# Variants of a minibinder against a Knr4/Smi1-like protein

The target was a Knr4/Smi1-like domain-containing protein from Gammaproteobacteria.

Target sequence: MEEFEIKIPSDIQIADAQKKLGFRFPKEYVAFIKSGYDLGDAPLEALEIVDPPSYADIYEALESARKFYDLPAELLPICEDSSDYYCINDKGEVVFWSHNGITDEKWENVAIWRNHIVLEAGE

Starting binder sequence: QSKLEELEEELKELENSPELQKIYQEAKEAYHRVKTDPSLSDFERHMLYVYLRSLIKEMWMKARQKRKEREAQ

Here is the predicted structure of the unmutated complex.
Amino acid sequence: MEEFEIKIPSDIQIADAQKKLGFRFPKEYVAFIKSGYDLGDAPLEALEIVDPPSYADIYEALESARKFYDLPAELLPICEDSSDYYCINDKGEVVFWSHNGITDEKWENVAIWRNHIVLEAGE
Amino acid sequence: QSKLEELEEELKELENSPELQKIYQEAKEAYHRVKTDPSLSDFERHMLYVYLRSLIKEMWMKARQKRKEREAQ
């Protein structure tokens, strides 16, 4: 089971991930990571910052999203829904990138997005 | 109840359920294949990763549901 258990990265690992990804993480995303990527009962898969890589590796997902779905360079996927992605943008907002492109859905930050997802799953 | 306590209880559901162990074994096989199968194209490997993540998500969601059902008794 260890290969599928959530691993919470250290502050040093989070700083390193920001450098490797070329993204500055909003504080709300850092809090989400430190919560253990807590999405409650939502049927969604958070992408993980881990070393060594896991099944939910953010780097593999980012590469695939860019290669196969034309994900814009300014978007960082943080949660996968099949081949669609919830992403943070350069303003710290969450947007939804479908394999058909960006949608009208937008949340002010990761905390608001996470709470929306949890609330919808509990209804 | 803390996130860690919930995960510990859900691990117990996983370990004690033949249904969930079947999903777990399928996920292990998919994960081994994404790492070792040279015949997969890049797109096939990507799609197998997507499938693998859906299995793990299903596994944890079902474990959580079983925990909640037990706690409601």

Nothing was measured in the lab: all structures and effects on binding were computed.

## Leu14→Ile and Leu52→Val

The variant with binder edits Leu14→Ile and Leu52→Val was predicted to bind more tightly than the start. In helix 1, isoleucine kept leucine's contact with target Met1. In helix 3, the shorter valine let go of target Phe4 but stayed against target Tyr55, which binder Tyr49 now also reached. The smaller residue may have eased the fit around that ring, though neither edit was tested alone. This variant became the parent sequence.

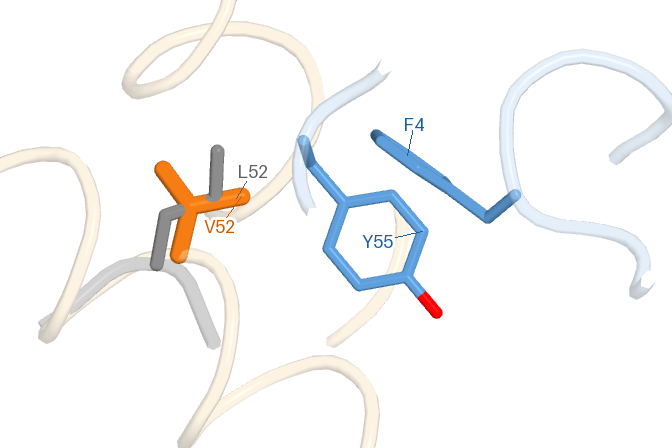
Leu52→Val beside target Phe4 and Tyr55, with the old side chain gray, the new one orange and target residues blue. Here and below, any dashes link polar atoms that lie close in one sampled model; the description keeps to bonds found in a majority of the models.

## Phe43→Thr and Trp60→Thr

With Phe43→Thr and Trp60→Thr in helix 3, the modelled interaction got weaker than the parent sequence's. Thr43 only grazed target Phe68, where phenylalanine had rested. Thr60 gained a hydrogen bond to target Glu45, but binder Ala27 and Tyr31 lost target Phe4. A new polar bond apparently could not replace the aromatic bulk.

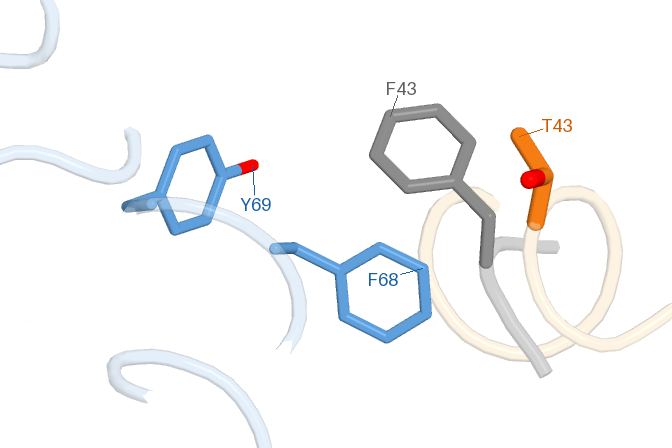
Phe43→Thr near target Phe68 and Tyr69.

## Lys3→Asp and Ile56→Asn

Lys3→Asp in helix 1 with Ile56→Asn in helix 3 was computed to be strongly unfavorable. Asp3 lost lysine's salt bridge to target Asp38 and brought a like charge instead. Asn56 still lay against target Phe4 and Tyr55, even hydrogen bonding to the latter, but placing an amide between these rings probably carried a desolvation cost.

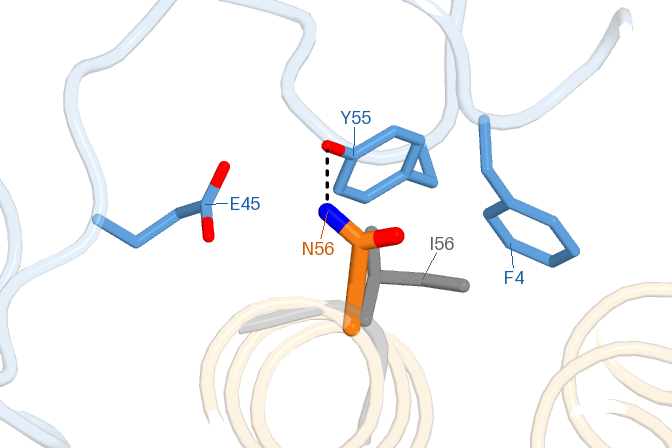
Ile56→Asn among target Phe4, Glu45 and Tyr55.

## Asp42→Tyr and Lys68→Ala

The pair Asp42→Tyr and Lys68→Ala came out behind in the prediction. Salt bridges disappeared at opposite ends of helix 3, from Asp42 to target Lys67 and from Lys68 to target Asp41. Neither replacement made a firm contact, suggesting that at least one of these charge pairs was useful.

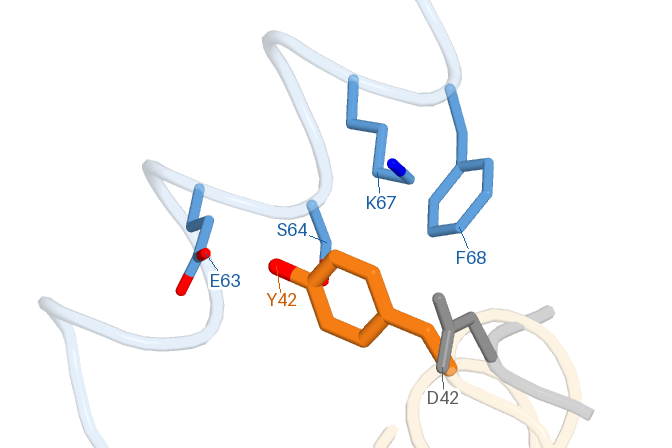
Asp42→Tyr near target Glu63, Lys67 and Phe68.

## Ser17→Glu and Lys57→Arg

Ser17→Glu with Lys57→Arg left predicted binding about the same. Binder position 17, in a loop, had no lasting target contact either way. In helix 3, Arg57 kept lysine's contacts with target Pro43 and Leu44 and added a hydrogen bond to the latter's backbone, without evident benefit. Neither edit was kept.

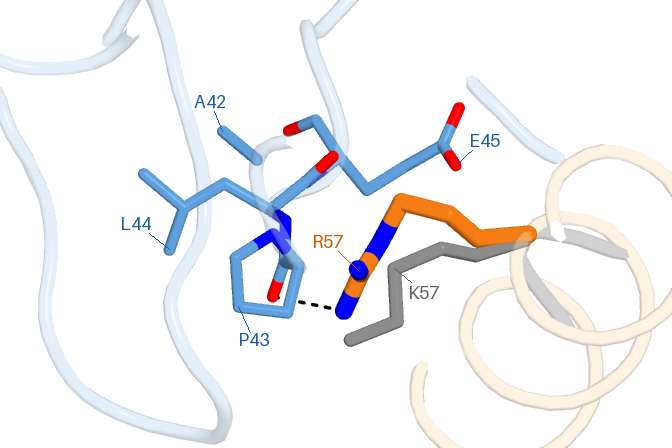
Lys57→Arg beside target Ala42, Pro43, Leu44 and Glu45.

## Asp42→Gly and Phe43→Trp

The variant carrying Asp42→Gly and Phe43→Trp came out level in the prediction and was set aside. Glycine gave up the salt bridge to target Lys67, while the broader tryptophan covered target Tyr69 as well as Phe68. The loss and the gain may have cancelled.

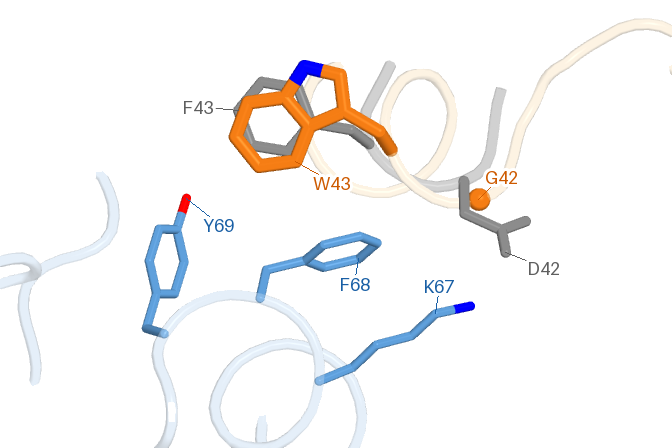
Phe43→Trp and Asp42→Gly facing target Lys67, Phe68 and Tyr69.

## Tyr31→Trp and Val50→Met

With Tyr31→Trp in helix 2 and Val50→Met in helix 3, the modelled interface deteriorated. Trp31 met target Phe4, Ser54 and Tyr55, just as tyrosine had. Met50 traded valine's contact with target Ser82 for one with Glu80. Both replacements were larger, but the contacts did not clearly explain the decline.

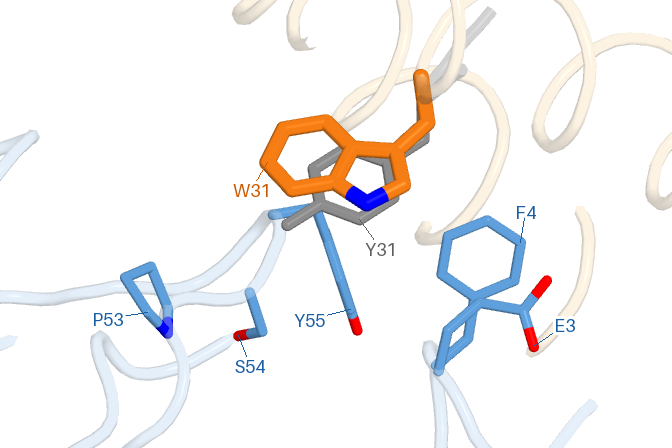
Tyr31→Trp beside target Phe4, Ser54 and Tyr55.

## Tyr49→Gln and Val50→Phe

The helix 3 variant with Tyr49→Gln and Val50→Phe was predicted to bind more weakly. Gln49 stayed against target Tyr55 and Glu60 and added hydrogen bonds to the target backbone at Ser54 and Tyr55. Phe50 reached target Glu80 as well as Ser82. The added contacts may have come at a price, since a bulky nonpolar group can shield a carboxylate from water.

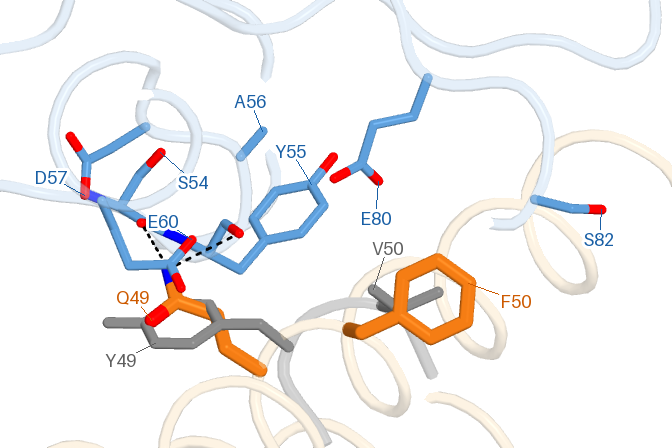
Tyr49→Gln and Val50→Phe near target Ser54, Tyr55, Glu60, Glu80 and Ser82.

## Leu11→Asn and Val52→Phe

Leu11→Asn with Val52→Phe came out far behind in the prediction. In helix 1, leucine had lain against target Met1 and Glu5, whereas asparagine only brushed the latter. Phe52 still met target Tyr55, but binder Ala27 and Tyr31 lost target Phe4, and binder Tyr24 lost its hydrogen bond to the target's Met1 backbone. Lost nonpolar contact and crowding by the new ring were both plausible causes.

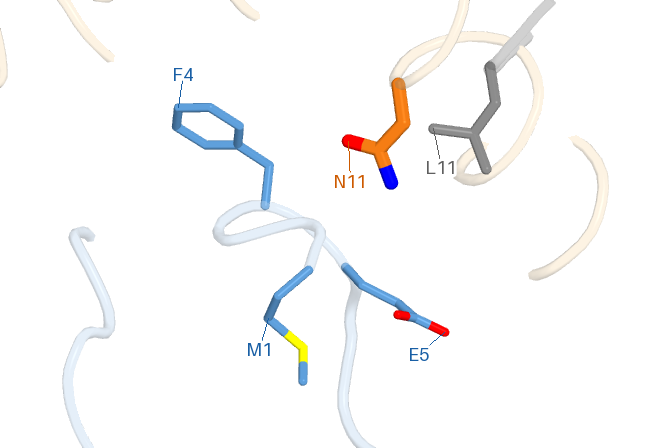
Leu11→Asn near target Met1, Phe4 and Glu5.

## Tyr49→Arg and Lys57→Arg

With Tyr49→Arg and Lys57→Arg, the modelled interaction got stronger. Arg49 gave up tyrosine's contact with target Tyr55 and formed a salt bridge with target Glu60. Arg57 hydrogen bonded to the target backbone at Gly40, Ala42 and Leu44, where lysine had bonded only at Pro43. Lys57→Arg had made little difference alongside Ser17→Glu, so the gain probably came from Arg49 or from the combination. Both edits entered the parent sequence.

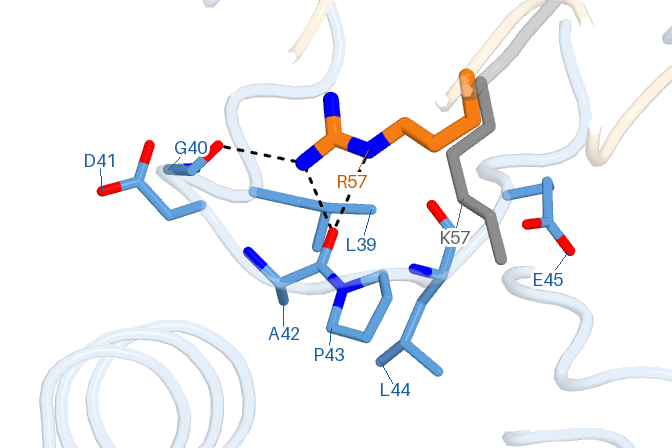
Lys57→Arg along the target loop from Leu39 to Glu45.

## Lys3→Tyr and Ile56→Val

Lys3→Tyr with Ile56→Val was computed to be favorable. In the parent sequence, Lys3 had only skimmed the target, whereas tyrosine settled against target Gly36 and Asp38. Val56 kept isoleucine's contacts with target Phe4 and Tyr55 using less bulk. Either the added surface or the trimmer fit could have helped, and both edits were carried forward.

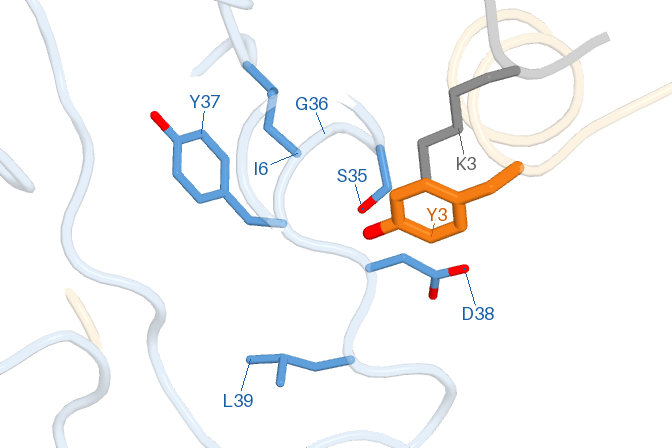
Lys3→Tyr beside target Ser35, Gly36 and Asp38.

## Val56→Leu and Arg57→Asn

The variant with Val56→Leu and Arg57→Asn was predicted to bind much more weakly. The short asparagine reached only target Pro43, losing arginine's backbone hydrogen bonds along that loop. Leu56 still touched target Phe4 and Tyr55, but binder Ala27 and Tyr31 came away from target Phe4, perhaps because leucine's shape disturbed the packing there.

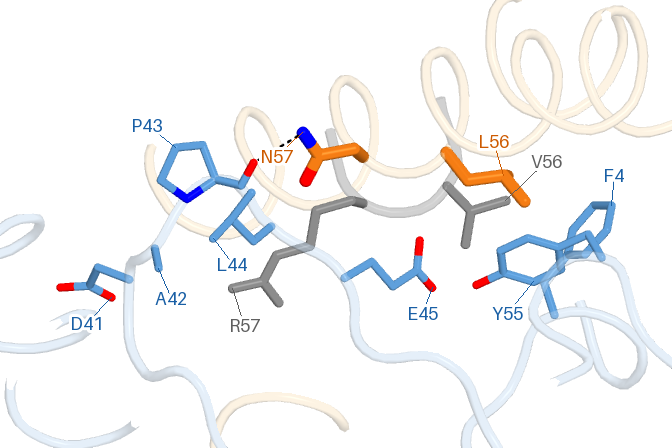
Arg57→Asn and Val56→Leu near target Phe4, Pro43, Leu44 and Tyr55.

## Leu11→Val and Val52→Lys

With Leu11→Val and Val52→Lys, the modelled interface deteriorated sharply. The binder could not be placed reliably, so the new contacts were unknown. Leu11 had rested on target Met1 and Glu5, and Val52 on target Tyr55. Shortening the first or charging the second might have disrupted that packing.

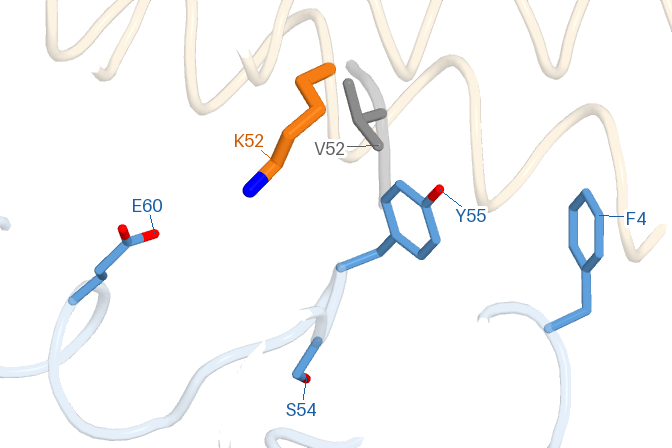
Val52→Lys with target Phe4, Ser54, Tyr55 and Glu60.

## Ile14→Met and Tyr31→Arg

Ile14→Met with Tyr31→Arg was computed to be unfavorable. Met14 preserved the contact with target Met1. Arg31 stayed against target Tyr55 but lost tyrosine's hydrogen bond to its backbone and the contact with target Phe4. This made Arg31 the likelier cause, since a flexible charged chain is a poor substitute for a ring among aromatics.

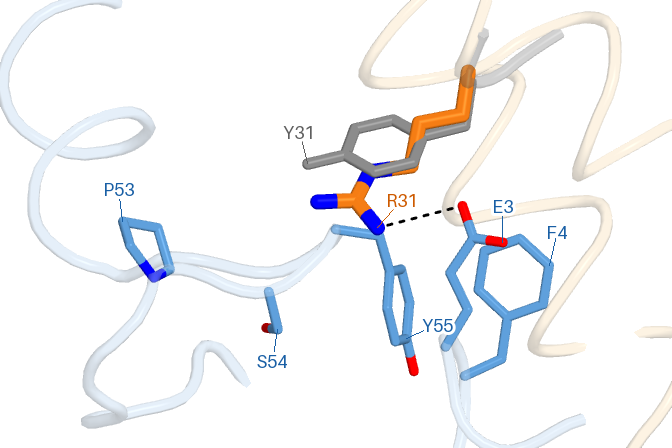
Tyr31→Arg beside target Phe4, Ser54 and Tyr55.

## Arg49→Leu and Arg57→Lys

After Arg49→Leu and Arg57→Lys, the modelled interaction was essentially unchanged. Leu49 lost the salt bridge to target Glu60 but lay against both that residue and target Tyr55, possibly an even trade. Lys57 kept hydrogen bonds to the target backbone at Ala42 and Leu44, though not at Gly40. The parent sequence retained both arginines.

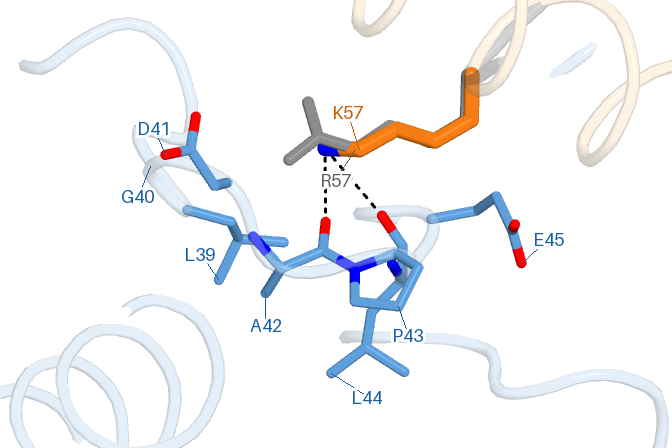
Arg57→Lys along the target loop from Leu39 to Glu45.

## Ala27→Trp and Val52→Arg

With Ala27→Trp in helix 2 and Val52→Arg, the modelled interaction got far weaker. Trp27 reached target Glu3 as well as Phe4, and Arg52 left target Tyr55 for a salt bridge with Glu60. Meanwhile binder Tyr31 lost target Phe4, and binder Tyr24 its hydrogen bond to the target's Met1 backbone. One or both large side chains probably crowded a site suited to small ones.

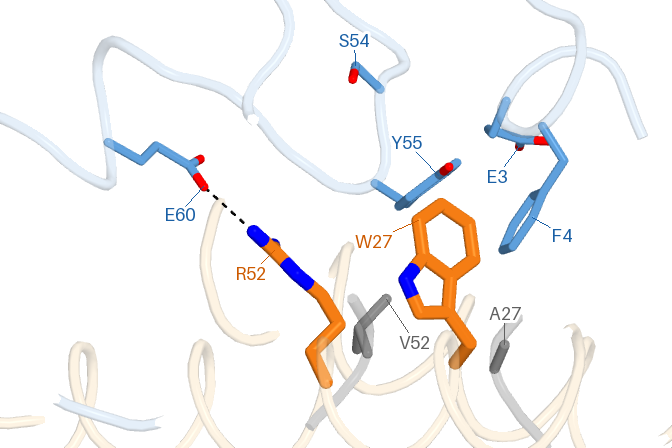
Ala27→Trp and Val52→Arg among target Glu3, Phe4, Tyr55 and Glu60.

## Tyr3→Asn and Ile14→Leu

Tyr3→Asn with Ile14→Leu was computed to be roughly neutral and was not kept. Asn3 stayed against target Asp38 and hydrogen bonded to the target backbone at Ser35 and Gly36, which may have compensated for the missing ring. Leu14 touched target Met1 more lightly than isoleucine had.

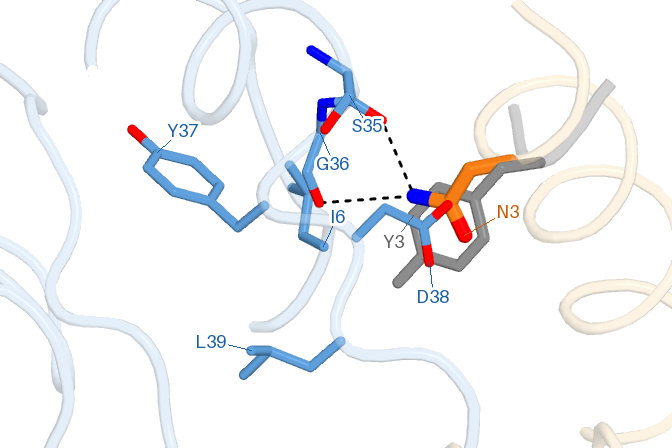
Tyr3→Asn beside target Ser35, Gly36 and Asp38.

## Lys28→Leu and Arg49→Leu

The variant with Lys28→Leu and Arg49→Leu was predicted to bind about as tightly as the parent sequence, which stayed unchanged. In helix 2, Leu28 rested on target Glu3 and Phe4, which lysine had only grazed. Leu49 again exchanged the salt bridge to target Glu60 for contact with target Tyr55, suggesting that the charge was dispensable.

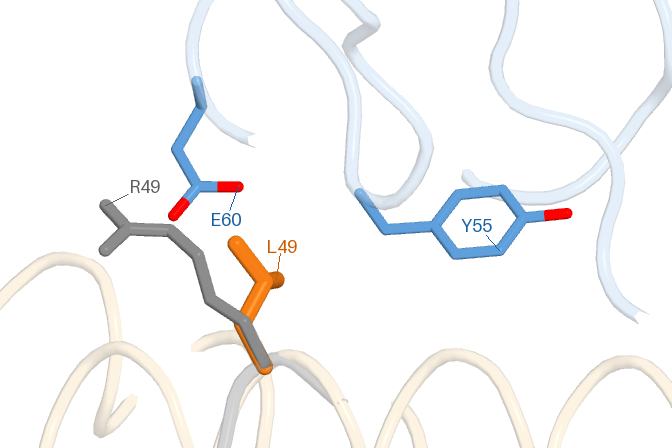
Arg49→Leu near target Tyr55 and Glu60.

## The final design and what the target wants

The best design combined Lys3→Tyr, Leu14→Ile, Tyr49→Arg, Leu52→Val, Ile56→Val and Lys57→Arg. It came out far ahead of the start in the prediction, with a confidently modelled interface.

Final binder sequence: QSYLEELEEELKEIENSPELQKIYQEAKEAYHRVKTDPSLSDFERHMLRVYVRSLVREMWMKARQKRKEREAQ

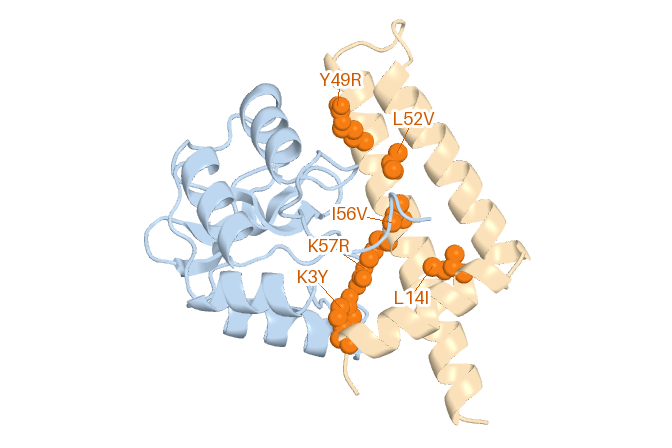
The final complex, with the target pale blue, the binder pale orange and side chains that differ from the start as orange spheres.

The predictions favored close nonpolar packing around target Met1, Phe4 and Tyr55. The binder supplied it with aliphatic Leu11 and Ile14, aromatic Tyr24, Tyr31 and Trp60, and compact Ala27, Val52 and Val56. Target Phe68 was best met by an aromatic residue at binder position 43.

Along helix 3, they favored arginine or lysine at 57 to reach the target backbone between Gly40 and Leu44, and accepted arginine or leucine at 49. Binder Asp42 and Lys68 complemented target Lys67 and Asp41. Binder Arg53 paired with target Glu60 and Glu80, and binder Arg64 with target Asp41, though neither was varied. In helix 1, position 3 accepted tyrosine or asparagine.

Because edits came in pairs, rules for single positions remain inferences. On the binder, the predictions argued against bulky or charged residues at 52, extra bulk at 27 or 50, shorter side chains at 11, replacing Tyr31, asparagine or leucine at 56, asparagine at 57, and an acid facing target Asp38. Added hydrogen bonds or salt bridges did not rescue variants that lost helix 2's packing against target Phe4.